The target was a Toprim domain-containing protein from Ferroacidibacillus organovorans, and the sequence used may represent just one domain of it. The binder was a minibinder of 93 residues.

Target sequence: MRAVVIVEGKKDRERILPLLREDIDVLCTFGIPTHQRVMEIHARVQNDELFVFTDSDDVGKRIRGMLAEEFPEAIHLHTKREYDGVEHTPPEFLFQLFEKHEIAKT

Starting binder sequence: NIIEKLEKEMAFFEGPKNKAKKERMKVKEKMMELKQKIKNSDDDDEKEELIEEKYKYKAIDKVLVAMIKLLVALIRLVDGLIKKEELIEKLNQ

Backbone model:
Amino acid sequence: MRAVVIVEGKKDRERILPLLREDIDVLCTFGIPTHQRVMEIHARVQNDELFVFTDSDDVGKRIRGMLAEEFPEAIHLHTKREYDGVEHTPPEFLFQLFEKHEIAKT
Amino acid sequence: NIIEKLEKEMAFFEGPKNKAKKERMKVKEKMMELKQKIKNSDDDDEKEELIEEKYKYKAIDKVLVAMIKLLVALIRLVDGLIKKEELIEKLNQ
Repeated sequence: MRAVVIVEGKKDRERILPLLREDIDVLCTFGIPTHQRVMEIHARVQNDELFVFTDSDDVGKRIRGMLAEEFPEAIHLHTKREYDGVEHTPPEFLFQLFEKHEIAKT
Repeated sequence: NIIEKLEKEMAFFEGPKNKAKKERMKVKEKMMELKQKIKNSDDDDEKEELIEEKYKYKAIDKVLVAMIKLLVALIRLVDGLIKKEELIEKLNQ
């Protein structure tokens, strides 16, 4: 099944993309998304399985809340607060998380 | 076979889910239109009519959200059954 992972920014995408299956796309909100950005994400996601993987800080939680309202079907992935964001999360942690959800690189 | 039947059941739920998502997009667009018209209106009676109309779409949106959540839950249940059946087949080989 094809999937889309939503992260906050470019560095988050660069971090996780090599650890994901080739058929999985990664989209960025680029901070708190505007309504137009949310509509763009809707158009790209279509029927794909959707994951939200924003940071565990206050801004990341706010973005996650907005995405949860817009995409009630989304599966939520979490990094640990001590890693200081998705971009800094250890590859071993990321791979185990993605493997659990069947989106890890084979 | 069992897996094929389960895949048909999953597809049966995916159609209505996708339709509900499309309808939700139309509803949210309409709500944005109404929000802008309310902001731009100088007529209290017109504003009240627009607010009432927007409230109706908000209620429709809540129903669509509930339908999507239910259909996603059903799809995940069926997917879990497919994975269980695939494992059983592997163990019997």

The site on the target ran along a helix bearing His35, Met39 and His42, into the loop at Gln46 and Asn47, and across a second stretch from Glu69 to Ile75, with Glu102 also nearby. Every structure and binding outcome here was computed, and none was measured in the laboratory. A script chose the mutations, applying them each time to the best design so far. At the outset that was the starting binder, which could not be placed on the target with confidence.

The first design changed Lys69 to Glu and Lys83 to Ala, both in the binder's second helix, and predicted affinity was lower. Neither version had a reliable placement, so there were no contacts to explain the drop. The pair made the binder more negative, which may have been unhelpful near a site rich in glutamates. Both lysines were retained.

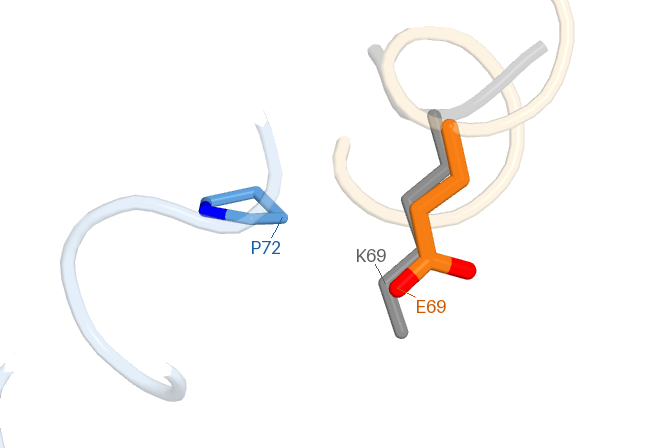
Binder Lys69 to Glu near target Pro72, with the old side chain in gray, the new one in orange and target residues in blue. Each close-up shows one of several predicted models, with close polar atoms joined by dashes; the discussion ignores those that don't recur across predictions.

Next came Met25 to Ile and Met32 to Phe in the binder's first helix, a pair predicted to improve binding. A defined complex now emerged, with Ile25 resting against the target's His42 and Phe32 against its His35. Methionine is flexible, whereas branched isoleucine and aromatic phenylalanine offer firmer shapes, which may have helped seat the binder along the target helix. The credit could not be divided between them, and both were carried forward.

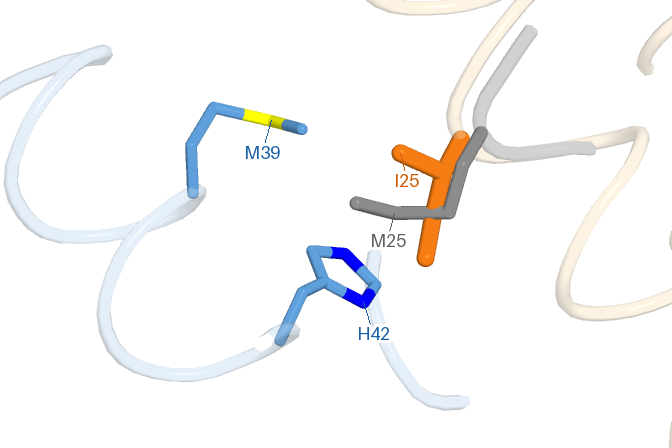
Binder Met25 to Ile, with target Met39 and His42.

With Ile68 changed to Leu and Arg76 to Leu in the second helix, the binder was predicted to bind far worse. Ile68 had only grazed the target's Pro72 and Glu73, while Arg76 had made a hydrogen bond to the backbone of Glu73. After the mutations, the placement became uncertain again. A leucine side chain cannot donate a hydrogen bond, which made position 76 a plausible culprit, though the other mutation could have contributed. Neither was kept.

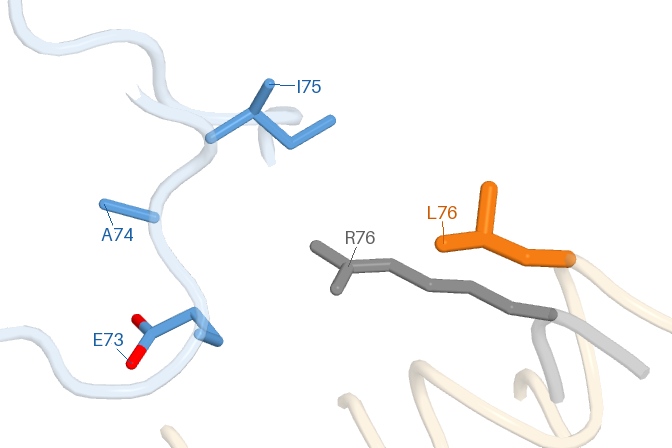
Binder Arg76 to Leu, with target Glu73, Ala74 and Ile75.

Glu29 to Leu in the first helix, combined with Arg76 to Phe in the second, came out far behind in the prediction. Glu29 had lain against the target's Met39, and Arg76 had supplied that backbone hydrogen bond. With hydrophobic residues at both positions, no dependable binding arrangement remained. Phenylalanine could no more replace the arginine's bond than leucine could, but again a second mutation obscured the cause. The pair was discarded.

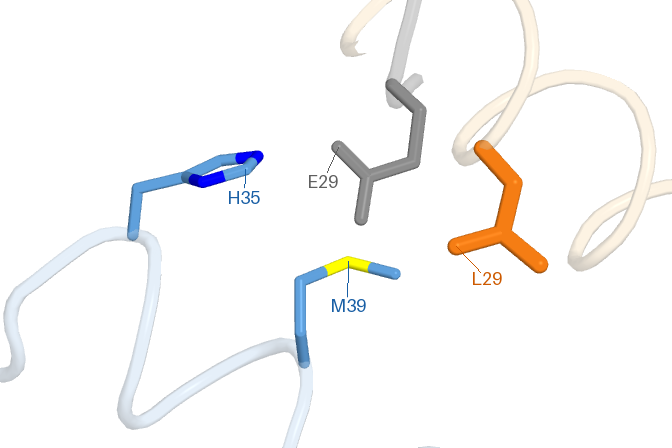
Binder Glu29 to Leu, with target His35 and Met39.

Changing Lys26 to Ala in the first helix left predicted affinity essentially unchanged. Neither side chain made a consistent contact with the target, even though neighboring Ile25 did. Successive residues in a helix point in different directions, so one can sit in the interface while the next plays little part. Lys26 stayed.

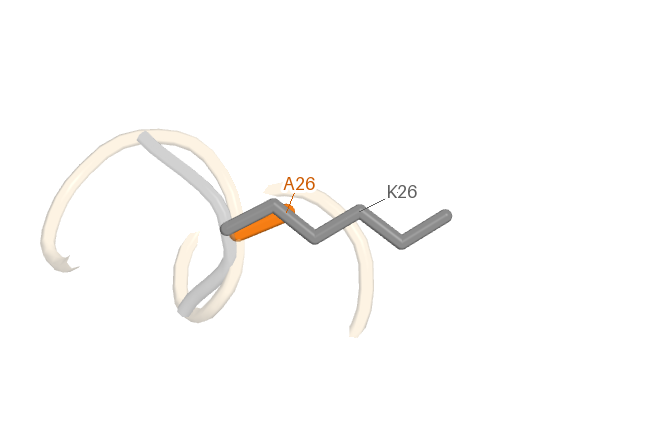
Binder Lys26 to Ala, with no target residue close enough to be drawn.

Glu29 to Ile, made on its own, was predicted to impair binding. The glutamate had leaned on the target's Met39, and with isoleucine the complex could no longer be modelled confidently. A hydrophobic residue might seem a natural partner for methionine, but the target's His35 was also close. Taken with the leucine result, this suggested a preference for a polar or acidic side chain here, and Glu29 was retained.

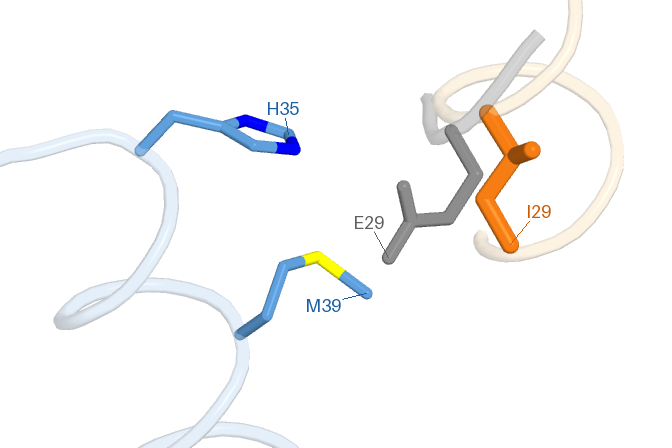
Binder Glu29 to Ile, with target His35 and Met39.

Another design paired Lys28 to Tyr in the first helix with Lys69 to Arg in the second, and predicted affinity was much lower. Lys28 had formed a salt bridge with the target's Glu70, and Lys69 had rested on its Pro72. The mutant had no trustworthy placement. Tyrosine removed a positive charge facing an acidic patch, which seemed the likelier problem, although the arginine was not cleared of blame. Both mutations were dropped.

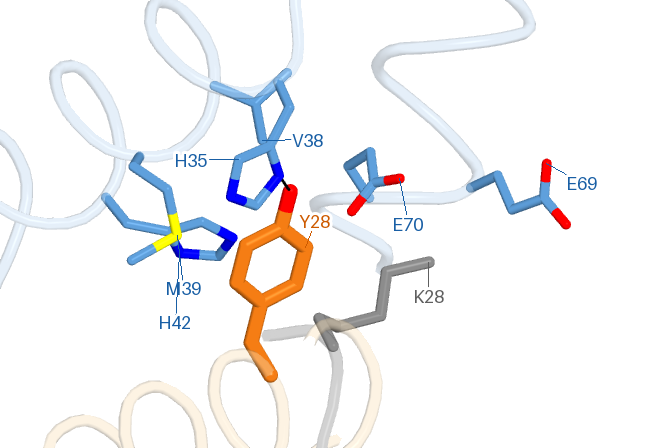
Binder Lys28 to Tyr, with target residues including Met39, His42, Glu69 and Glu70.

When Lys28 was changed to Arg alone, the binder was predicted to bind far better. Where lysine had paired only with the target's Glu70, arginine formed salt bridges with both Glu69 and Glu70, and also packed against Glu69. Its broad guanidinium group spreads positive charge over several hydrogen bond donors, which probably let it serve the adjacent carboxylates together. This became the best design so far.

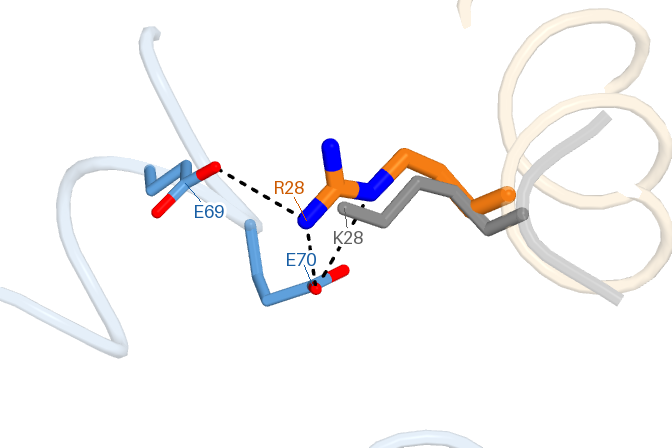
Binder Lys28 to Arg, with target Glu69 and Glu70.

Asn18 to Glu together with Lys21 to Arg, both in the first helix, came out behind in the prediction. Asn18 had sat against the target's Asn47, which glutamate only brushed. Arg21 kept the lysine's salt bridge to target Glu73 and its hydrogen bond to the backbone of Gln46, and also reached the backbone of Val45. Elsewhere, binder Ile68 moved against Glu73, while binder Arg28 lost its packing on Glu69. The added hydrogen bond thus brought no net gain, perhaps because of these shifts or the extra negative charge. Neither mutation went forward.

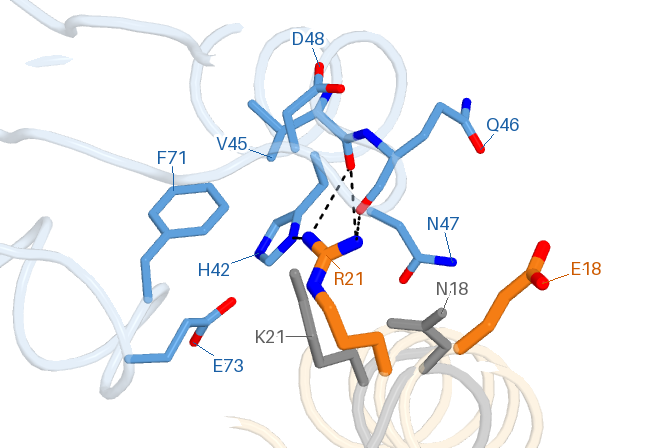
Binder Lys21 to Arg and Asn18 to Glu, with target residues including Val45, Gln46, Asn47 and Glu73.

Ile68 to Leu was then tried by itself, and predicted affinity fell. Isoleucine had lightly touched the target's Pro72 and Glu73, whereas leucine skimmed only Pro72. The two side chains are the same size but branch at different carbons, so shape probably mattered, although such faint contacts offered only a partial explanation. Ile68 remained.

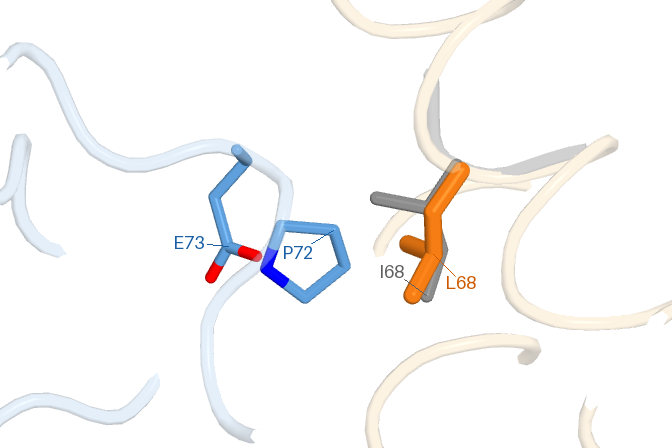
Binder Ile68 to Leu, with target Pro72 and Glu73.

Arg24 to His, in the first helix, was predicted to improve binding. Both residues made hydrogen bonds to the backbone of the target's Glu69 and Glu70, and both lay against its Pro72. The differences appeared nearby: binder Arg28 shifted its packing from Glu69 to Glu70, and binder Ile68 settled onto Pro72. The compact imidazole may have provided the same bonds while allowing its neighbors a closer fit. His24 was carried forward.

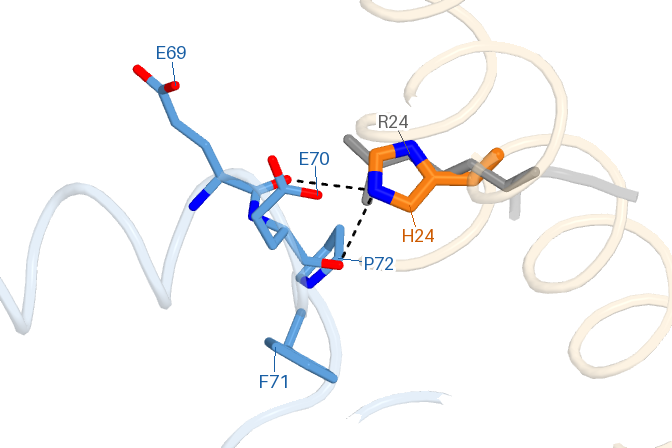
Binder Arg24 to His, with target Glu69, Glu70, Phe71 and Pro72.

The design combining Glu14 to Met with Glu29 to Asp came out ahead in the prediction. Position 14, in the first helix, had no lasting target contact in either form. Glu29 had by now been only glancing off the target's His35, but Asp29 hydrogen bonded to it and packed against Met39. Binder His24 also gained packing on target Glu70. The shorter acid may have positioned its carboxylate better, a bond that the leucine and isoleucine tried earlier could not offer. The contacts pointed to Asp29, but it was not tested alone, and both mutations joined the best design so far.

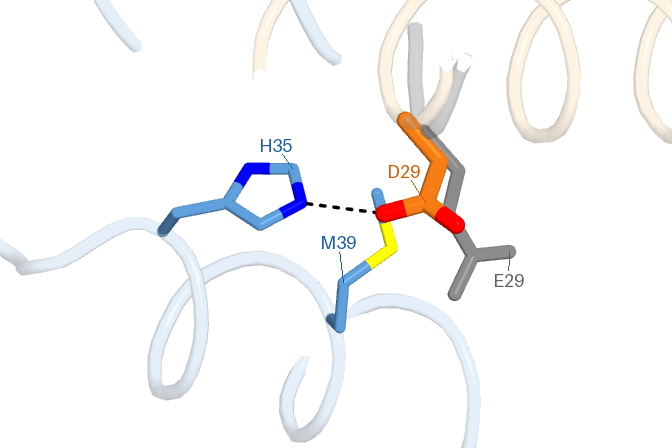
Binder Glu29 to Asp, with target His35 and Met39.

Replacing His24 with Tyr gave a much lower predicted affinity. Tyrosine kept the hydrogen bond to the backbone of target Glu69 and the contact with Pro72, but lost both the backbone bond and the packing at Glu70. New contacts from binder Asn18 to Asn47, Arg28 to Glu69 and Arg76 to Glu49 did not compensate. Arginine and histidine had each engaged the backbone of both glutamates, so the larger ring with its lone hydroxyl was probably a poor geometric match. His24 stayed.

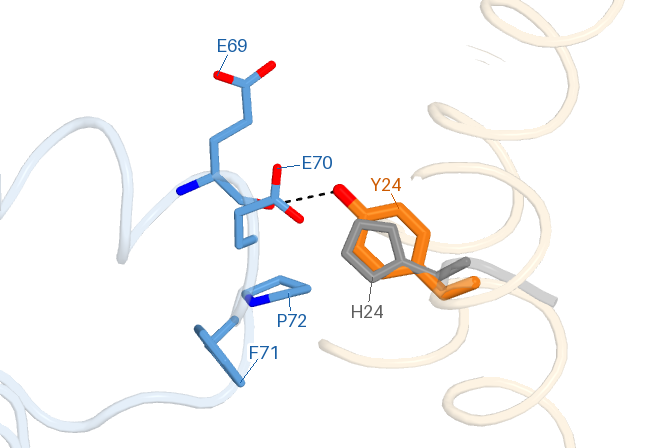
Binder His24 to Tyr, with target Glu69, Glu70, Phe71 and Pro72.

Tyr55 to Asp and Ile60 to Arg, in the second helix, made no appreciable difference to predicted binding. Neither position engaged the target before or after, which probably explained why such large chemical changes went unnoticed. They were not adopted.

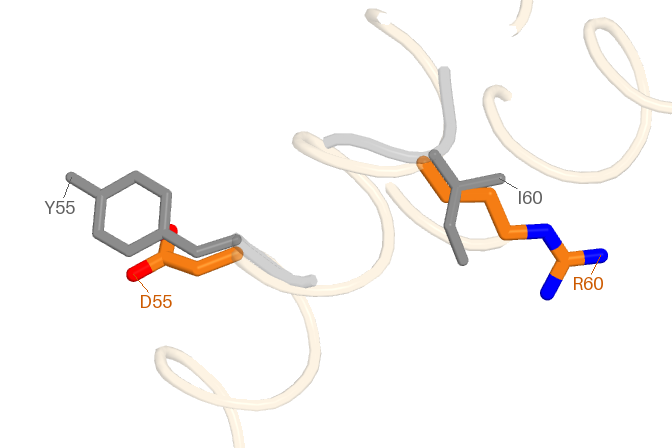
Binder Tyr55 to Asp and Ile60 to Arg, with no target residue near enough to be shown.

Asn18 to Leu with Tyr57 to His came out about level in the prediction. Leu18 packed against the target's Asn47, which the asparagine was by then only brushing, while position 57 in the second helix stayed out of contact. Closer packing at this polar edge of the site apparently added little, and the best design so far was unchanged.

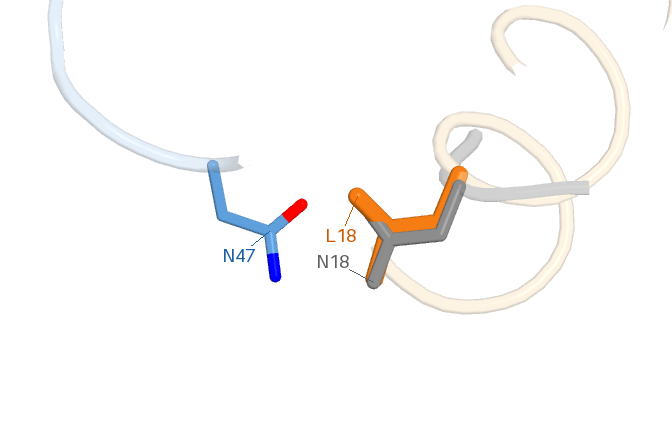
Binder Asn18 to Leu, with target Asn47.

With Val72 changed to His in the second helix, the binder was predicted to bind worse. Both side chains rested on the target's Glu73, but binder Arg76, one helical turn away, lost its hydrogen bond to the Glu73 backbone and its packing on Ile75. It formed a salt bridge with target Glu49 instead, and binder Ile68 gained contact with Glu73. The bulkier histidine may have displaced the arginine from a more useful position. Val72 was retained.

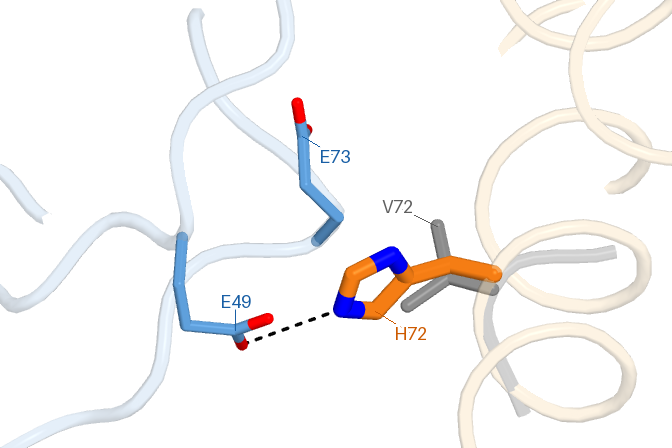
Binder Val72 to His, with target Glu49 and Glu73.

Glu46 to Thr, in the second helix, had no clear effect on predicted affinity. Neither residue held a contact with the target, so removing this negative charge seemed to matter little. The glutamate was left in place.

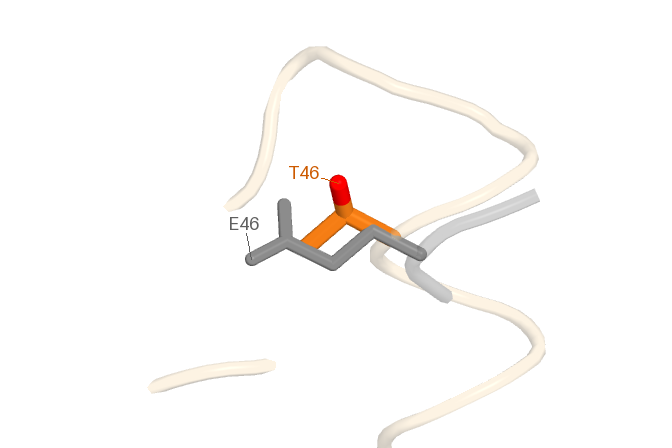
Binder Glu46 to Thr, with no target residue within drawing distance.

Ile68 to Phe was predicted to impair binding. The ring extended the isoleucine's contact with target Pro72 to include Glu73, but binder Lys21 lost its packing on Glu73 and binder Lys83 lost its salt bridge to Glu102. The extra bulk may have nudged the binder out of its preferred seat. With leucine also behind, isoleucine appeared to have the best shape of those tried, and it stayed.

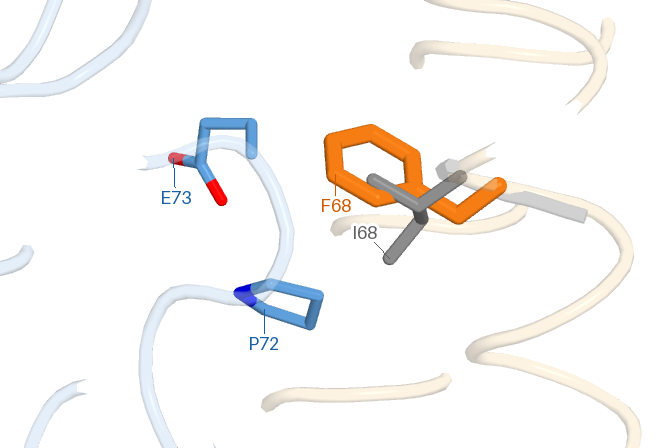
Binder Ile68 to Phe, with target Pro72 and Glu73.

Ser41 to Asn, in the loop between the binder's helices, together with Leu87 to Ala in the second helix, left predicted binding much as it was. Neither position had a stable contact with the target in either form, and the mutations were not kept.

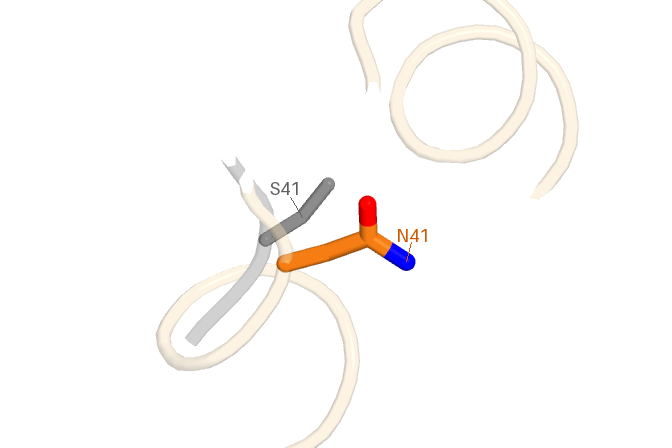
Binder Ser41 to Asn, with no target residue close enough to appear.

The best design overall therefore carried Glu14 to Met, Arg24 to His, Met25 to Ile, Lys28 to Arg, Glu29 to Asp and Met32 to Phe, all in the first helix. It was predicted to bind far better than the starting binder, and its interface was modelled with confidence.

Final binder sequence: NIIEKLEKEMAFFMGPKNKAKKEHIKVRDKMFELKQKIKNSDDDDEKEELIEEKYKYKAIDKVLVAMIKLLVALIRLVDGLIKKEELIEKLNQ

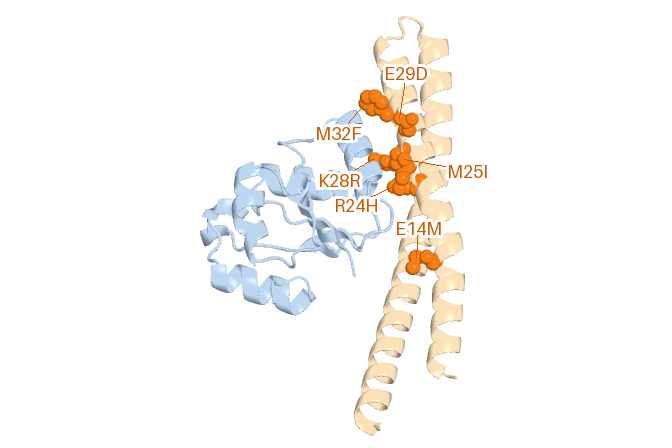
The whole final complex, with the target in pale blue, the binder in pale orange and side chains that differ from the start as orange spheres.

What did this target want from a binder? Most clearly, the predictions favored arginine at binder position 28, bridging the target's Glu69 and Glu70, and histidine at position 24, bonding to the backbone of that same pair. Along the target helix, they favored Ile25 against Met39 and His42, Phe32 against His35, and a short acid at position 29 to bond with His35, though each of these arrived with a companion mutation. Binder Lys21 added a salt bridge to Glu73 and a bond to the Gln46 backbone.

On the binder's second helix, the favored arrangement placed Val65, Ile68 and Lys69 against the target's Pro72 and a small Val72 against Glu73. Arg76 bonded to the Glu73 backbone and lay on Ile75, while Lys83 paired with Glu102. The predictions argued against tyrosine at position 24, isoleucine at 29, leucine or phenylalanine at 68 and histidine at 72. Less certainly, since those mutations came in pairs, they argued against giving up the positive side chains at 28 and 76. Changes away from the interface mostly made little difference, and within it, an added contact was seldom predicted to help if it disturbed the bonds already holding the binder in place.